# Tuning an antibody Fv against a GAF domain protein

The starting design is an antibody Fv, with heavy (HC) and light (LC) variable domains, modelled against a GAF domain-containing protein from Alteromonadaceae.

Target: MLSKSPISTSLLTKQQLLSVIDAQTEIIRKHLNPTQIMERMAELASDLTFASGGVVELAEGDEMVYMAATGLARNNIGLRLKANTSLSGLCIQKGQVLNCQDANTDNRVDAEACERVGLRSMLVVPLQTDGQLVGVLKVFSAKTNAFDDVDVQILQLIASVISAAIASGGAR

Starting design: VH: QVQLVESGGGLIQPGGSLRLSCAVSGFTISDYFMTWVRQAPGKGLEWVSVINLRGYTNYADSVVGRFTISRDNSKNTLYLQMNSLRAEDTAVYYCASENVLLSGGEKLAYWGQGTLVTVSS VL: DIQMTQSPSTLSASVGDRVTITCRASQSIYNNLAWYQQKPGKAPKLLIYDASKLYSGVPSRFSGSGSGTEFTLTISSLQPDDFATYYCQQEGGKKRYTFGQGTKVDIK

Modelled complex:
């Protein structure tokens, strides 16, 4: 038996929690496929964190692939980035939440690439199925220092929904 | 042509309620963060509240629990419901917008001309 | 919340003068700083965003600089239309704005 829950919701409002429940209900009622689930969850993550966009990325070999993207990242659906040189890849490597407060000073990100698309801060959480780190849920903002501990709890909760949906689509 | 027009201000007694409206033309309010900012007479600007693209909200500590920001997308209109009004709520109330989908254009770029709320016995 | 402090509170200047207004944040806001101009009885107008970027239609005599906790608005050659009150504003990316108390630029 686990001694602690890996996901805390102690900072979340009723509105935020009900929004996640409503999205879970929609997933079930409409029989959304994994792609639709990732799109809906990226949108919800962006909305609840007041972000400039949201992304779900899956690991494929040595690359991270943008499977769903909203807001400022909408034109990047299908984008492939090397995992070992990206913040998303680092998130999978460490299995940890990563918060980039300023893309211009954070040496874990490509500052010029972020500036070209207007991204100044981002919050990245891992997706895990069956003990395997398979991708990330990411939100970002054109503002620096956009994300706090409330946003971490929001993303971790939404990430658990995505991870469950991906696991359900498999043989498990 | 962008236009934001506030209405609903007036004189009200402490403890009273009032609803402000901001009618918007020239853009769709559900594509923007919409904001209320107020300015007490002779004082500076004070942020009040924001509503995001999906309708989630945030409030200044001075108004949380008493004020409610909302919108009606079919009328392209923003609202501020003000309850339990206090003398310190006396101000000109502006609505303003921020387009969070455009890089570099996310600041409060469009403003209405304001509506005066006076809370006095 | 992040406190924004402007200086000076008031200044007197003549047409043609170079005017500098400073804004300090109580903690780092990176470059999340905007400048607004407001004339009596009018709504504020955006001048500068992201600390140094000129908003569309704003005359090039306006410029902004700074990052972190200290920022400046400069008017290189003051014009009659520039007598107004100026506010700095931060968001810090947390959807909570804070304005400075304002700097009134009066005719000398």
């Amino acid at each position: 038996m686990l001694s602690k829950s890996p996901i805390s919701t102690s900072l979340l409002t009723k509105q935020q929690l009900l929004s996640v429940i409503d999205a879970q209900t929609e997933i079930i009622r409409k029989h959304l496929n994994p792609t639709q689930i990732m799109e809906r969850m990226a949108e919800l993550a962006s909305d609840l964190t007041f972000a400039s966009g949201g992304v779900v990325e899956l690991a494929e070999g040595d690359e991270m692939v943008y499977m769903a993207a909203t807001g400022l990242a909408r034109n990047n659906i299908g984008l492939r980035l090397k995992a070992n040189t990206s913040l998303s890849g680092l998130c999978i490597q460490k299995g940890q939440v990563l918060n980039c407060q300023d893309a211009n000073t954070d040496n874990r990100v490509d500052a010029e690439a972020c500036e070209r698309v207007g991204l100044r801060s981002m919050l990245v959480v891992p997706l895990q199925t069956d003990g395997q780190l398979v991708g990330v849920l990411k939100v970002f903002s054109a503002k620096t220092n956009a994300f706090d501990d409330v946003d971490v709890q929001i993303l971790q909760l939404i990430a658990s929904v995505i991870s469950a949906a991906i696991a359900s689509g498999g043989a498990r | 042509q962008v236009q934001l027009v506030e209405s609903g201000g007036g004189l009200i007694q402490p403890g009273g309620s009032l609803r402000l409206s901001c009618a918007v033309s020239g853009f769709t309010i559900s594509d923007y963060f919409m904001t209320w900012v107020r300015q007490a007479p002779g004082k500076g600007l004070e942020w009040v509240s924001v509503i995001n693209l999906r309708g989630y909200t945030n409030y200044a500590d001075s108004v949380v629990g008493r004020f409610t920001i909302s919108r009606d997308n079919s009328k392209n209109t923003l609202y501020l419901q003000m309850n339990s009004l206090r003398a310190e709520d006396t101000a000109v109330y502006y609505c303003a917008s921020e387009n969070v989908l455009l890089s570099g254009g996310e600041k409060l770029a469009y403003w209405g001309q304001g509506t005066l709320v006076t809370v006095s016995s | 919340d992040i406190q924004m402090t402007q200086s000076p509170s008031t200044l007197s200047a003549s047409v043609g003068d170079r005017v500098t207004i400073t804004c300090r944040a109580s903690q780092s806001i990176y470059n999340n700083l905007a400048w607004y101009q407001q004339k009596p009885g009018k709504a504020p107008k955006l001048l500068i965003y992201d600390a140094s970027k000129l908003y569309s239609g704003v005359p090039s005599r306006f410029s902004g600089s700074g990052s972190g906790t200290e920022f400046t608005l400069t008017i290189s050659s003051l014009q009659p239309d520039d007598f107004a009150t100026y506010y700095c504003q931060q968001e810090g990316g947390k959807k909570r704005y804070t304005f400075g108390q304002g700097t009134k630029v009066d005719i000398k």

Numbering is sequential along each chain. Every structure and binding outcome here is computed, and none is measured.

HC Phe33, Asn52 and Tyr56 gather around target Phe50, a loop residue just past a helix, while HC Arg54 forms salt bridges to that helix's Glu43 and Asp47. LC Lys95 also reaches Phe50. Next door, LC Tyr30, Asn32 and Glu91 cover the target loop running from Lys143 to Asn145.

Each candidate is built on the best design so far, the template, and compared with it.

## 1. LC Lys94Asn

So here's the deal with LC Lys94Asn: it is predicted to bind better. Both side chains at this CDR-L3 position only graze target Asp148, so the contacts don't explain the gain. Asn94 joins the template.

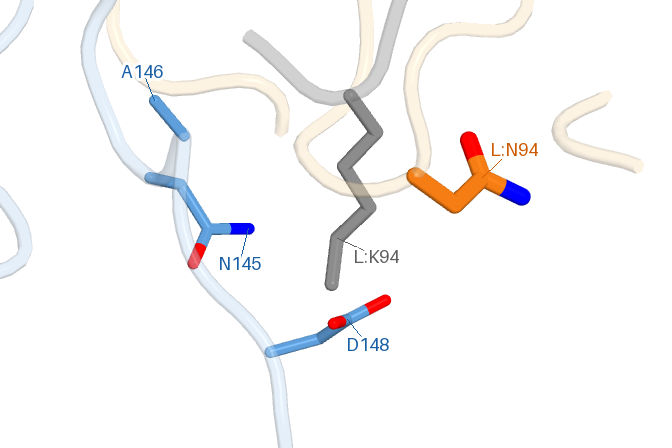
LC Lys94Asn near target Asn145, Ala146 and Asp148, with the old side chain gray, the new one orange and target residues blue. Dashes in these pictures mark polar contacts in a single prediction; the text goes by what most predictions agree on, which may be fewer bonds.

## 2. HC Asn52Asp

For this binder, HC Asn52Asp badly hinders predicted binding. In CDR-H2, Asn52 hydrogen-bonds to the backbone of target Asp47 and rests against Phe50. The variant cannot be placed reliably. Aspartate has the same shape but trades a hydrogen-bond donor for negative charge, probably a poor match for an acidic helix. Asn52 stays.

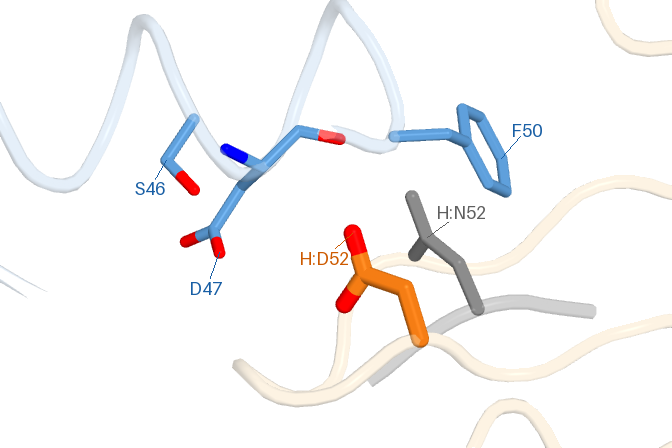
HC Asn52Asp beside target Ser46, Asp47 and Phe50.

## 3. LC Gly93Asp

The LC Gly93Asp variant is a drop, with weaker predicted binding. Gly93 makes a backbone-to-backbone hydrogen bond with target Asn145, whereas Asp93 holds no lasting contact. Glycine may allow a close approach or a bend in CDR-L3 that a side chain disturbs.

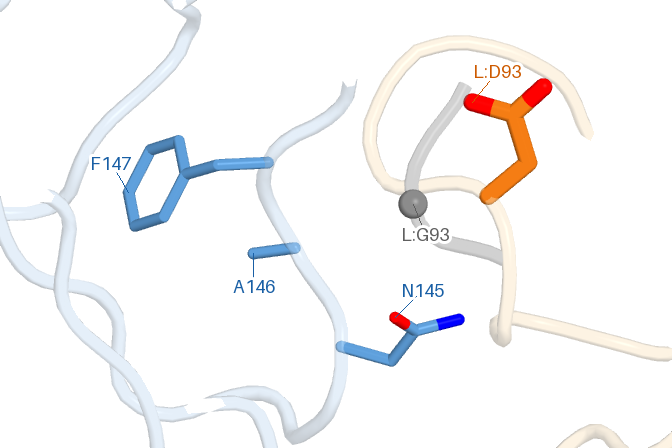
LC Gly93Asp beside target Asn145, Ala146 and Phe147.

## 4. HC Tyr56Trp, HC Ser103Phe and LC Gly93Ser

With HC Tyr56Trp, HC Ser103Phe and LC Gly93Ser, the modelled binder engages the target far less strongly than the template does.

Trp56 keeps tyrosine's packing on target Gln15, Ser19, Asp47, Leu48 and Phe50 but loses the hydrogen bond to Ser19. In CDR-H3, Ser103 only skims target Val117 and Gly118, while Phe103 leans on Leu72. Ser93, like Asp93, loses the backbone bond to Asn145.

Elsewhere, LC Tyr30 lets go of target Gln101, although LC Asn31 gains packing on Thr144 and LC Asp50 pairs with Arg120. No single change can be blamed, and none is kept.

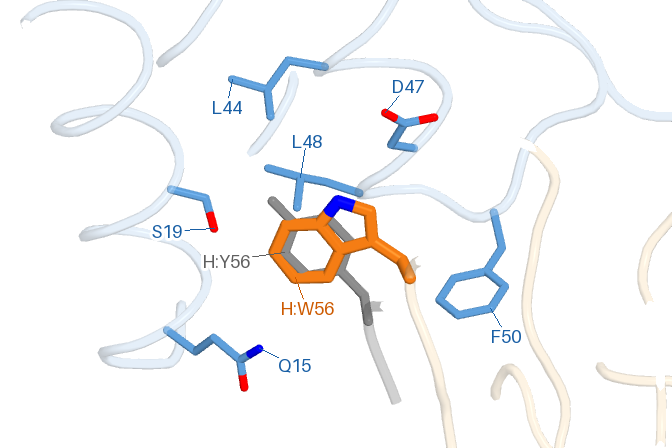
HC Tyr56Trp among target Gln15, Ser19, Leu44, Asp47, Leu48 and Phe50.

## 5. LC Lys95Thr

With LC Lys95Thr, the binder is expected to bind much less tightly. In the current template, this CDR-L3 lysine lies along target Thr49 and Phe50, hydrogen-bonds to the backbones of Thr49 and Ala146, and forms a salt bridge with Asp151. Threonine yields no dependable binding arrangement, plausibly because it has neither the reach nor the charge. Lys95 stays.

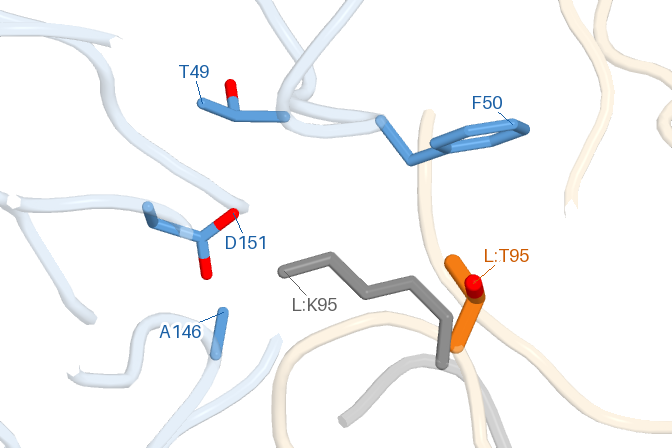
LC Lys95Thr near target Thr49, Phe50, Ala146 and Asp151.

## 6. LC Lys95Ile

Here's the deal with LC Lys95Ile: predicted binding is far worse. Isoleucine still touches target Phe50 but gives up lysine's hydrogen bonds and salt bridge. HC Val50 and Asn58 pick up contact with Phe50, while HC Tyr56 loses it and gains Leu44. Hydrophobic packing alone seems insufficient here, and the template is unchanged.

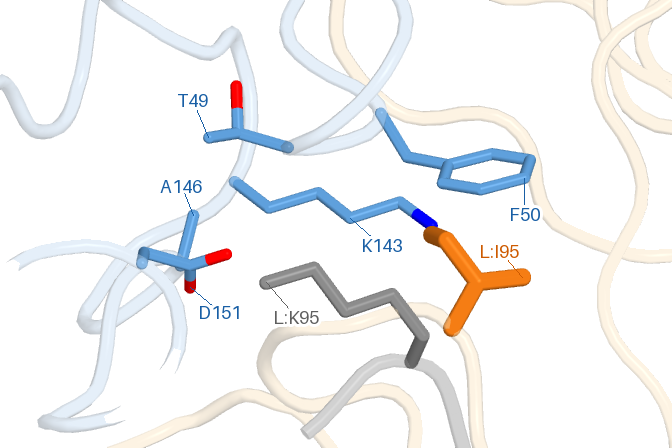
LC Lys95Ile near target Thr49, Phe50, Lys143, Ala146 and Asp151.

## 7. LC Lys95Asn

For this binder, LC Lys95Asn sharply hinders computed binding. Asparagine can donate hydrogen bonds, yet it retains only the contact with target Phe50. It is probably too short to reach lysine's polar partners, and it has no charge to offer Asp151. Lysine remains.

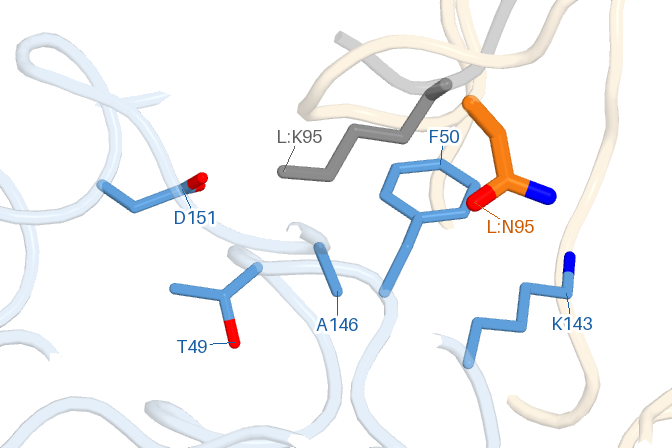
LC Lys95Asn near target Thr49, Phe50, Lys143, Ala146 and Asp151.

## 8. HC Arg54Tyr, LC Ile29Asp and LC Asp50Asn

The variant with HC Arg54Tyr, LC Ile29Asp and LC Asp50Asn is a drop, predicted to bind far worse. In the template, Arg54 packs and forms a salt bridge with target Asp47, while Ile29 and Asp50 merely brush target Thr144 and Ala142, respectively.

The variant has no trustworthy placement, so there are no new contacts to compare. The isoleucine is of a kind that often supports CDR-L1 from within, and a charge there could unsettle the loop, but the changes can't be separated.

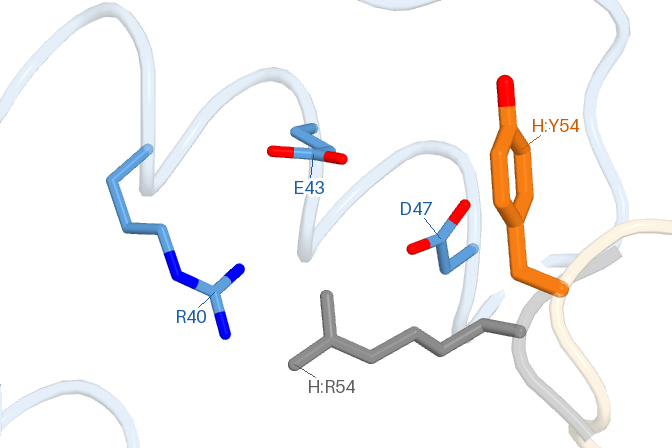
HC Arg54Tyr beside target Arg40, Glu43 and Asp47.

## 9. HC Arg54Asn, HC Leu102Ser and LC Asn31Asp

With HC Arg54Asn, HC Leu102Ser and LC Asn31Asp, the modelled binder engages the target far more strongly than the template does.

Asn54 replaces the salt bridge to target Asp47 with hydrogen bonds and packing to both Glu43 and Asp47. It also removes a positive charge that sits near target Arg40 in the starting design. In CDR-L1, Asp31 trades a hydrogen bond to target Thr144 for a salt bridge with Arg120. Leu102 has no stable contact, and Ser102 only grazes target Leu72.

Better charge matching is a reasonable explanation, though the credit belongs to the set. All three enter the template.

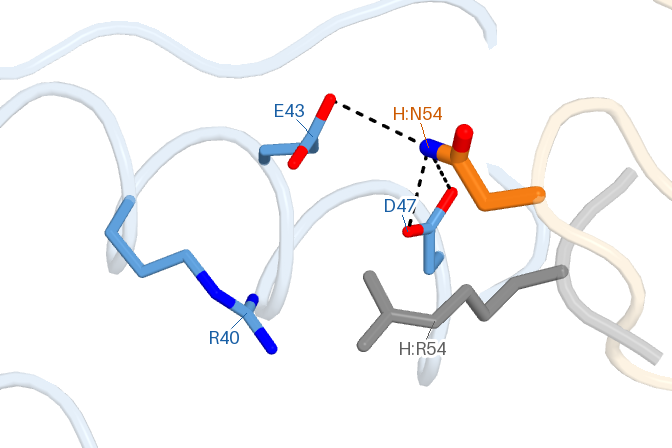
HC Arg54Asn beside target Arg40, Glu43 and Asp47.

## 10. HC Phe33Leu

With HC Phe33Leu, the binder is expected to bind far less tightly. Both residues at this CDR-H1 position contact target Phe50, and the one contact lost is between LC Lys95 and target Thr49. That hardly explains so large a fall, though a flat aromatic ring may cradle Phe50 better than leucine can. Phe33 stays.

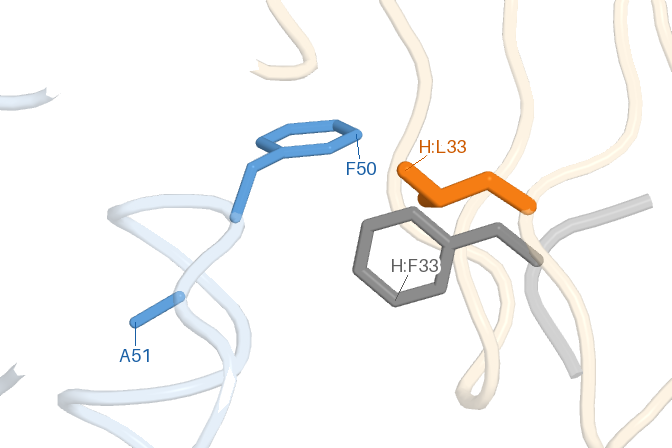
HC Phe33Leu beside target Phe50 and Ala51.

## 11. HC Thr57Val

So here's the deal with HC Thr57Val: predicted binding is about the same. The two similarly shaped side chains are both at the fringe of target Phe50, so the hydroxyl appears to matter little. The template keeps Thr57.

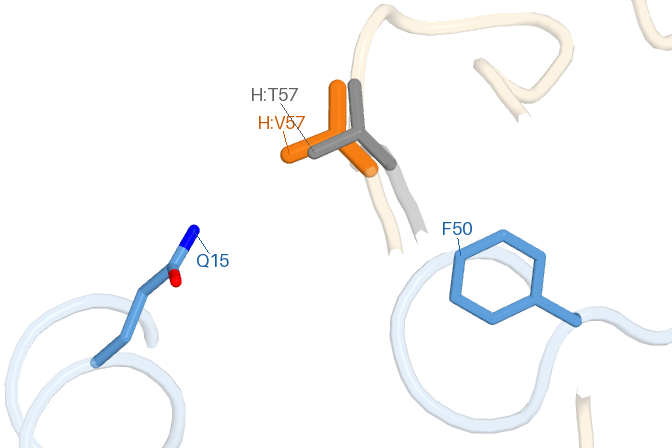
HC Thr57Val near target Gln15 and Phe50.

## 12. LC Asp50Gly

For this binder, LC Asp50Gly is roughly binding-neutral in the model. This CDR-L2 aspartate makes only glancing contact with target Arg120, and glycine makes nothing steady, so there seems little to lose. Asp50 is retained.

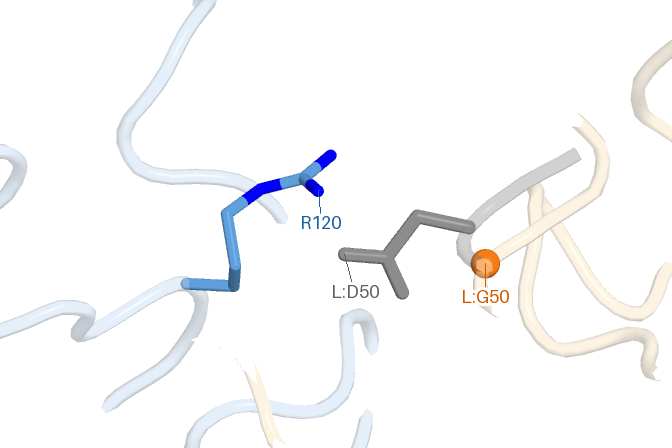
LC Asp50Gly near target Arg120.

## 13. LC Lys95Phe

The LC Lys95Phe variant is a drop, with much weaker predicted binding. Phenylalanine packs against target Phe50 and Lys143 but forfeits the Thr49 contact and the Asp151 salt bridge. Like threonine, isoleucine and asparagine, it lacks a positive tip on a flexible chain, which is probably what this site prefers.

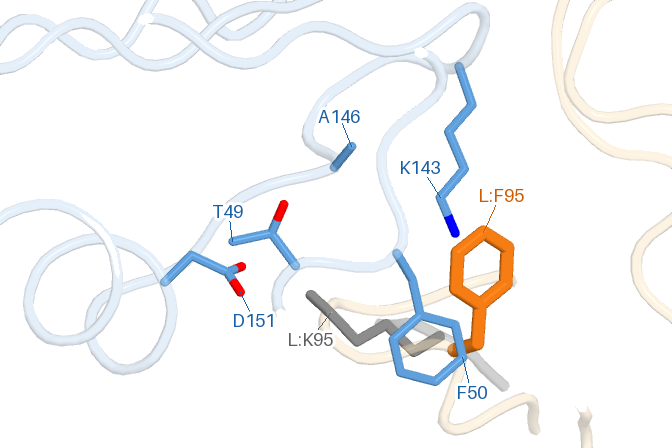
LC Lys95Phe near target Thr49, Phe50, Lys143, Ala146 and Asp151.

## 14. HC Tyr56Met

The HC Tyr56Met variant is predicted to engage the target less strongly than the template does. Methionine keeps tyrosine's contacts with target Asp47 and Leu48 and even adds Phe50, so the contacts don't account for the loss. A rigid ring may suit this helix surface better than a flexible chain. Tyr56 stays.

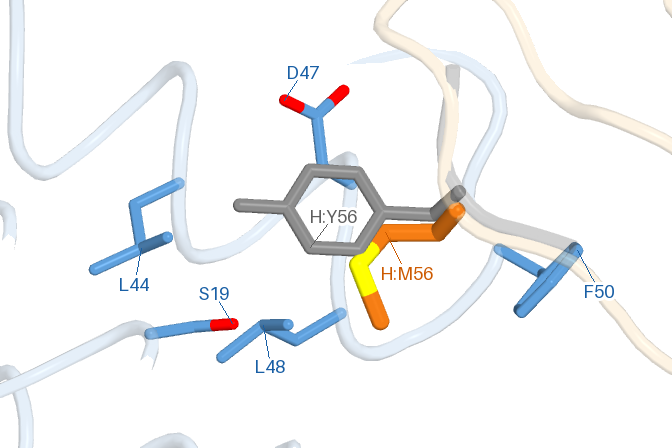
HC Tyr56Met among target Ser19, Leu44, Asp47, Leu48 and Phe50.

## 15. HC Asn58Arg

With HC Asn58Arg, the binder is expected to bind more tightly. Asparagine only skims target Phe50, whereas the longer arginine lies against it, and HC Val50 joins in. In CDR-H3, Leu101 gains a hydrogen bond from its backbone to target Arg74, and Ser103 gains one to the backbone of target Val117.

HC Glu98 loses its salt bridge to target Lys143, and LC Lys95 its packing on Thr49. Fuller enclosure of Phe50 may outweigh those losses. Arg58 is carried forward.

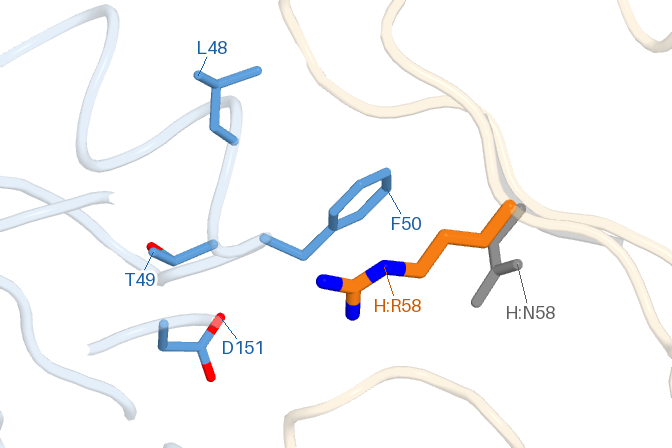
HC Asn58Arg near target Leu48, Thr49, Phe50 and Asp151.

## What this target wants

The best design is candidate 15, which carries HC Arg54Asn, Asn58Arg and Leu102Ser with LC Asn31Asp and Lys94Asn. It is predicted to bind far better than the starting design, with a confidently modelled interface.

Final design: VH: QVQLVESGGGLIQPGGSLRLSCAVSGFTISDYFMTWVRQAPGKGLEWVSVINLNGYTRYADSVVGRFTISRDNSKNTLYLQMNSLRAEDTAVYYCASENVLSSGGEKLAYWGQGTLVTVSS VL: DIQMTQSPSTLSASVGDRVTITCRASQSIYDNLAWYQQKPGKAPKLLIYDASKLYSGVPSRFSGSGSGTEFTLTISSLQPDDFATYYCQQEGGNKRYTFGQGTKVDIK

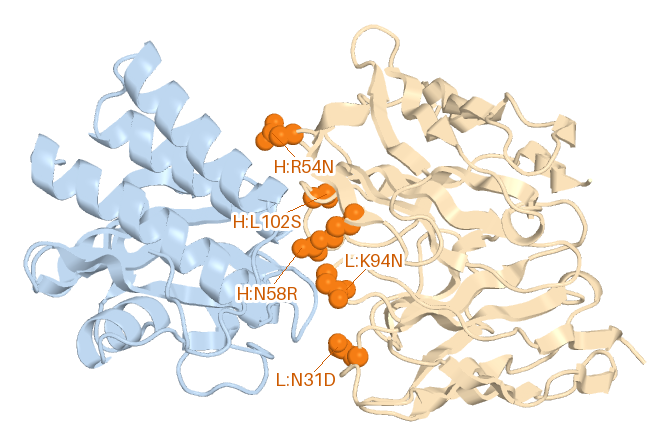
The whole final complex, with the target pale blue, the binder pale orange and side chains that differ from the start as orange spheres.

The predictions favor surrounding target Phe50, with aromatic rings at HC 33 and 56 and a long arginine at HC 58. They strongly prefer lysine at LC 95, although its polar contacts vary between models and only its Phe50 packing persists in the final one.

Along the helix bearing target Glu43 and Asp47, they favor neutral hydrogen-bond donors: HC Asn52 and, as part of a combined change, HC Asn54. The target's basic residues take acidic partners, with LC Asp31 on Arg120 and LC Glu91 on Lys143. HC Glu106, LC Tyr30 and LC Asn32 also hold the Lys143 loop region, though these three and Glu91 are never varied. LC Asp50 pairs with Lys143 in the final model, but both it and HC Thr57 tolerate a change in an earlier template.

The predictions argue against negative charge at HC 52, swapping the rings at HC 33 or 56 for nonaromatic chains, an uncharged residue at LC 95, and giving up the glycine at LC 93, where the backbone meets target Asn145.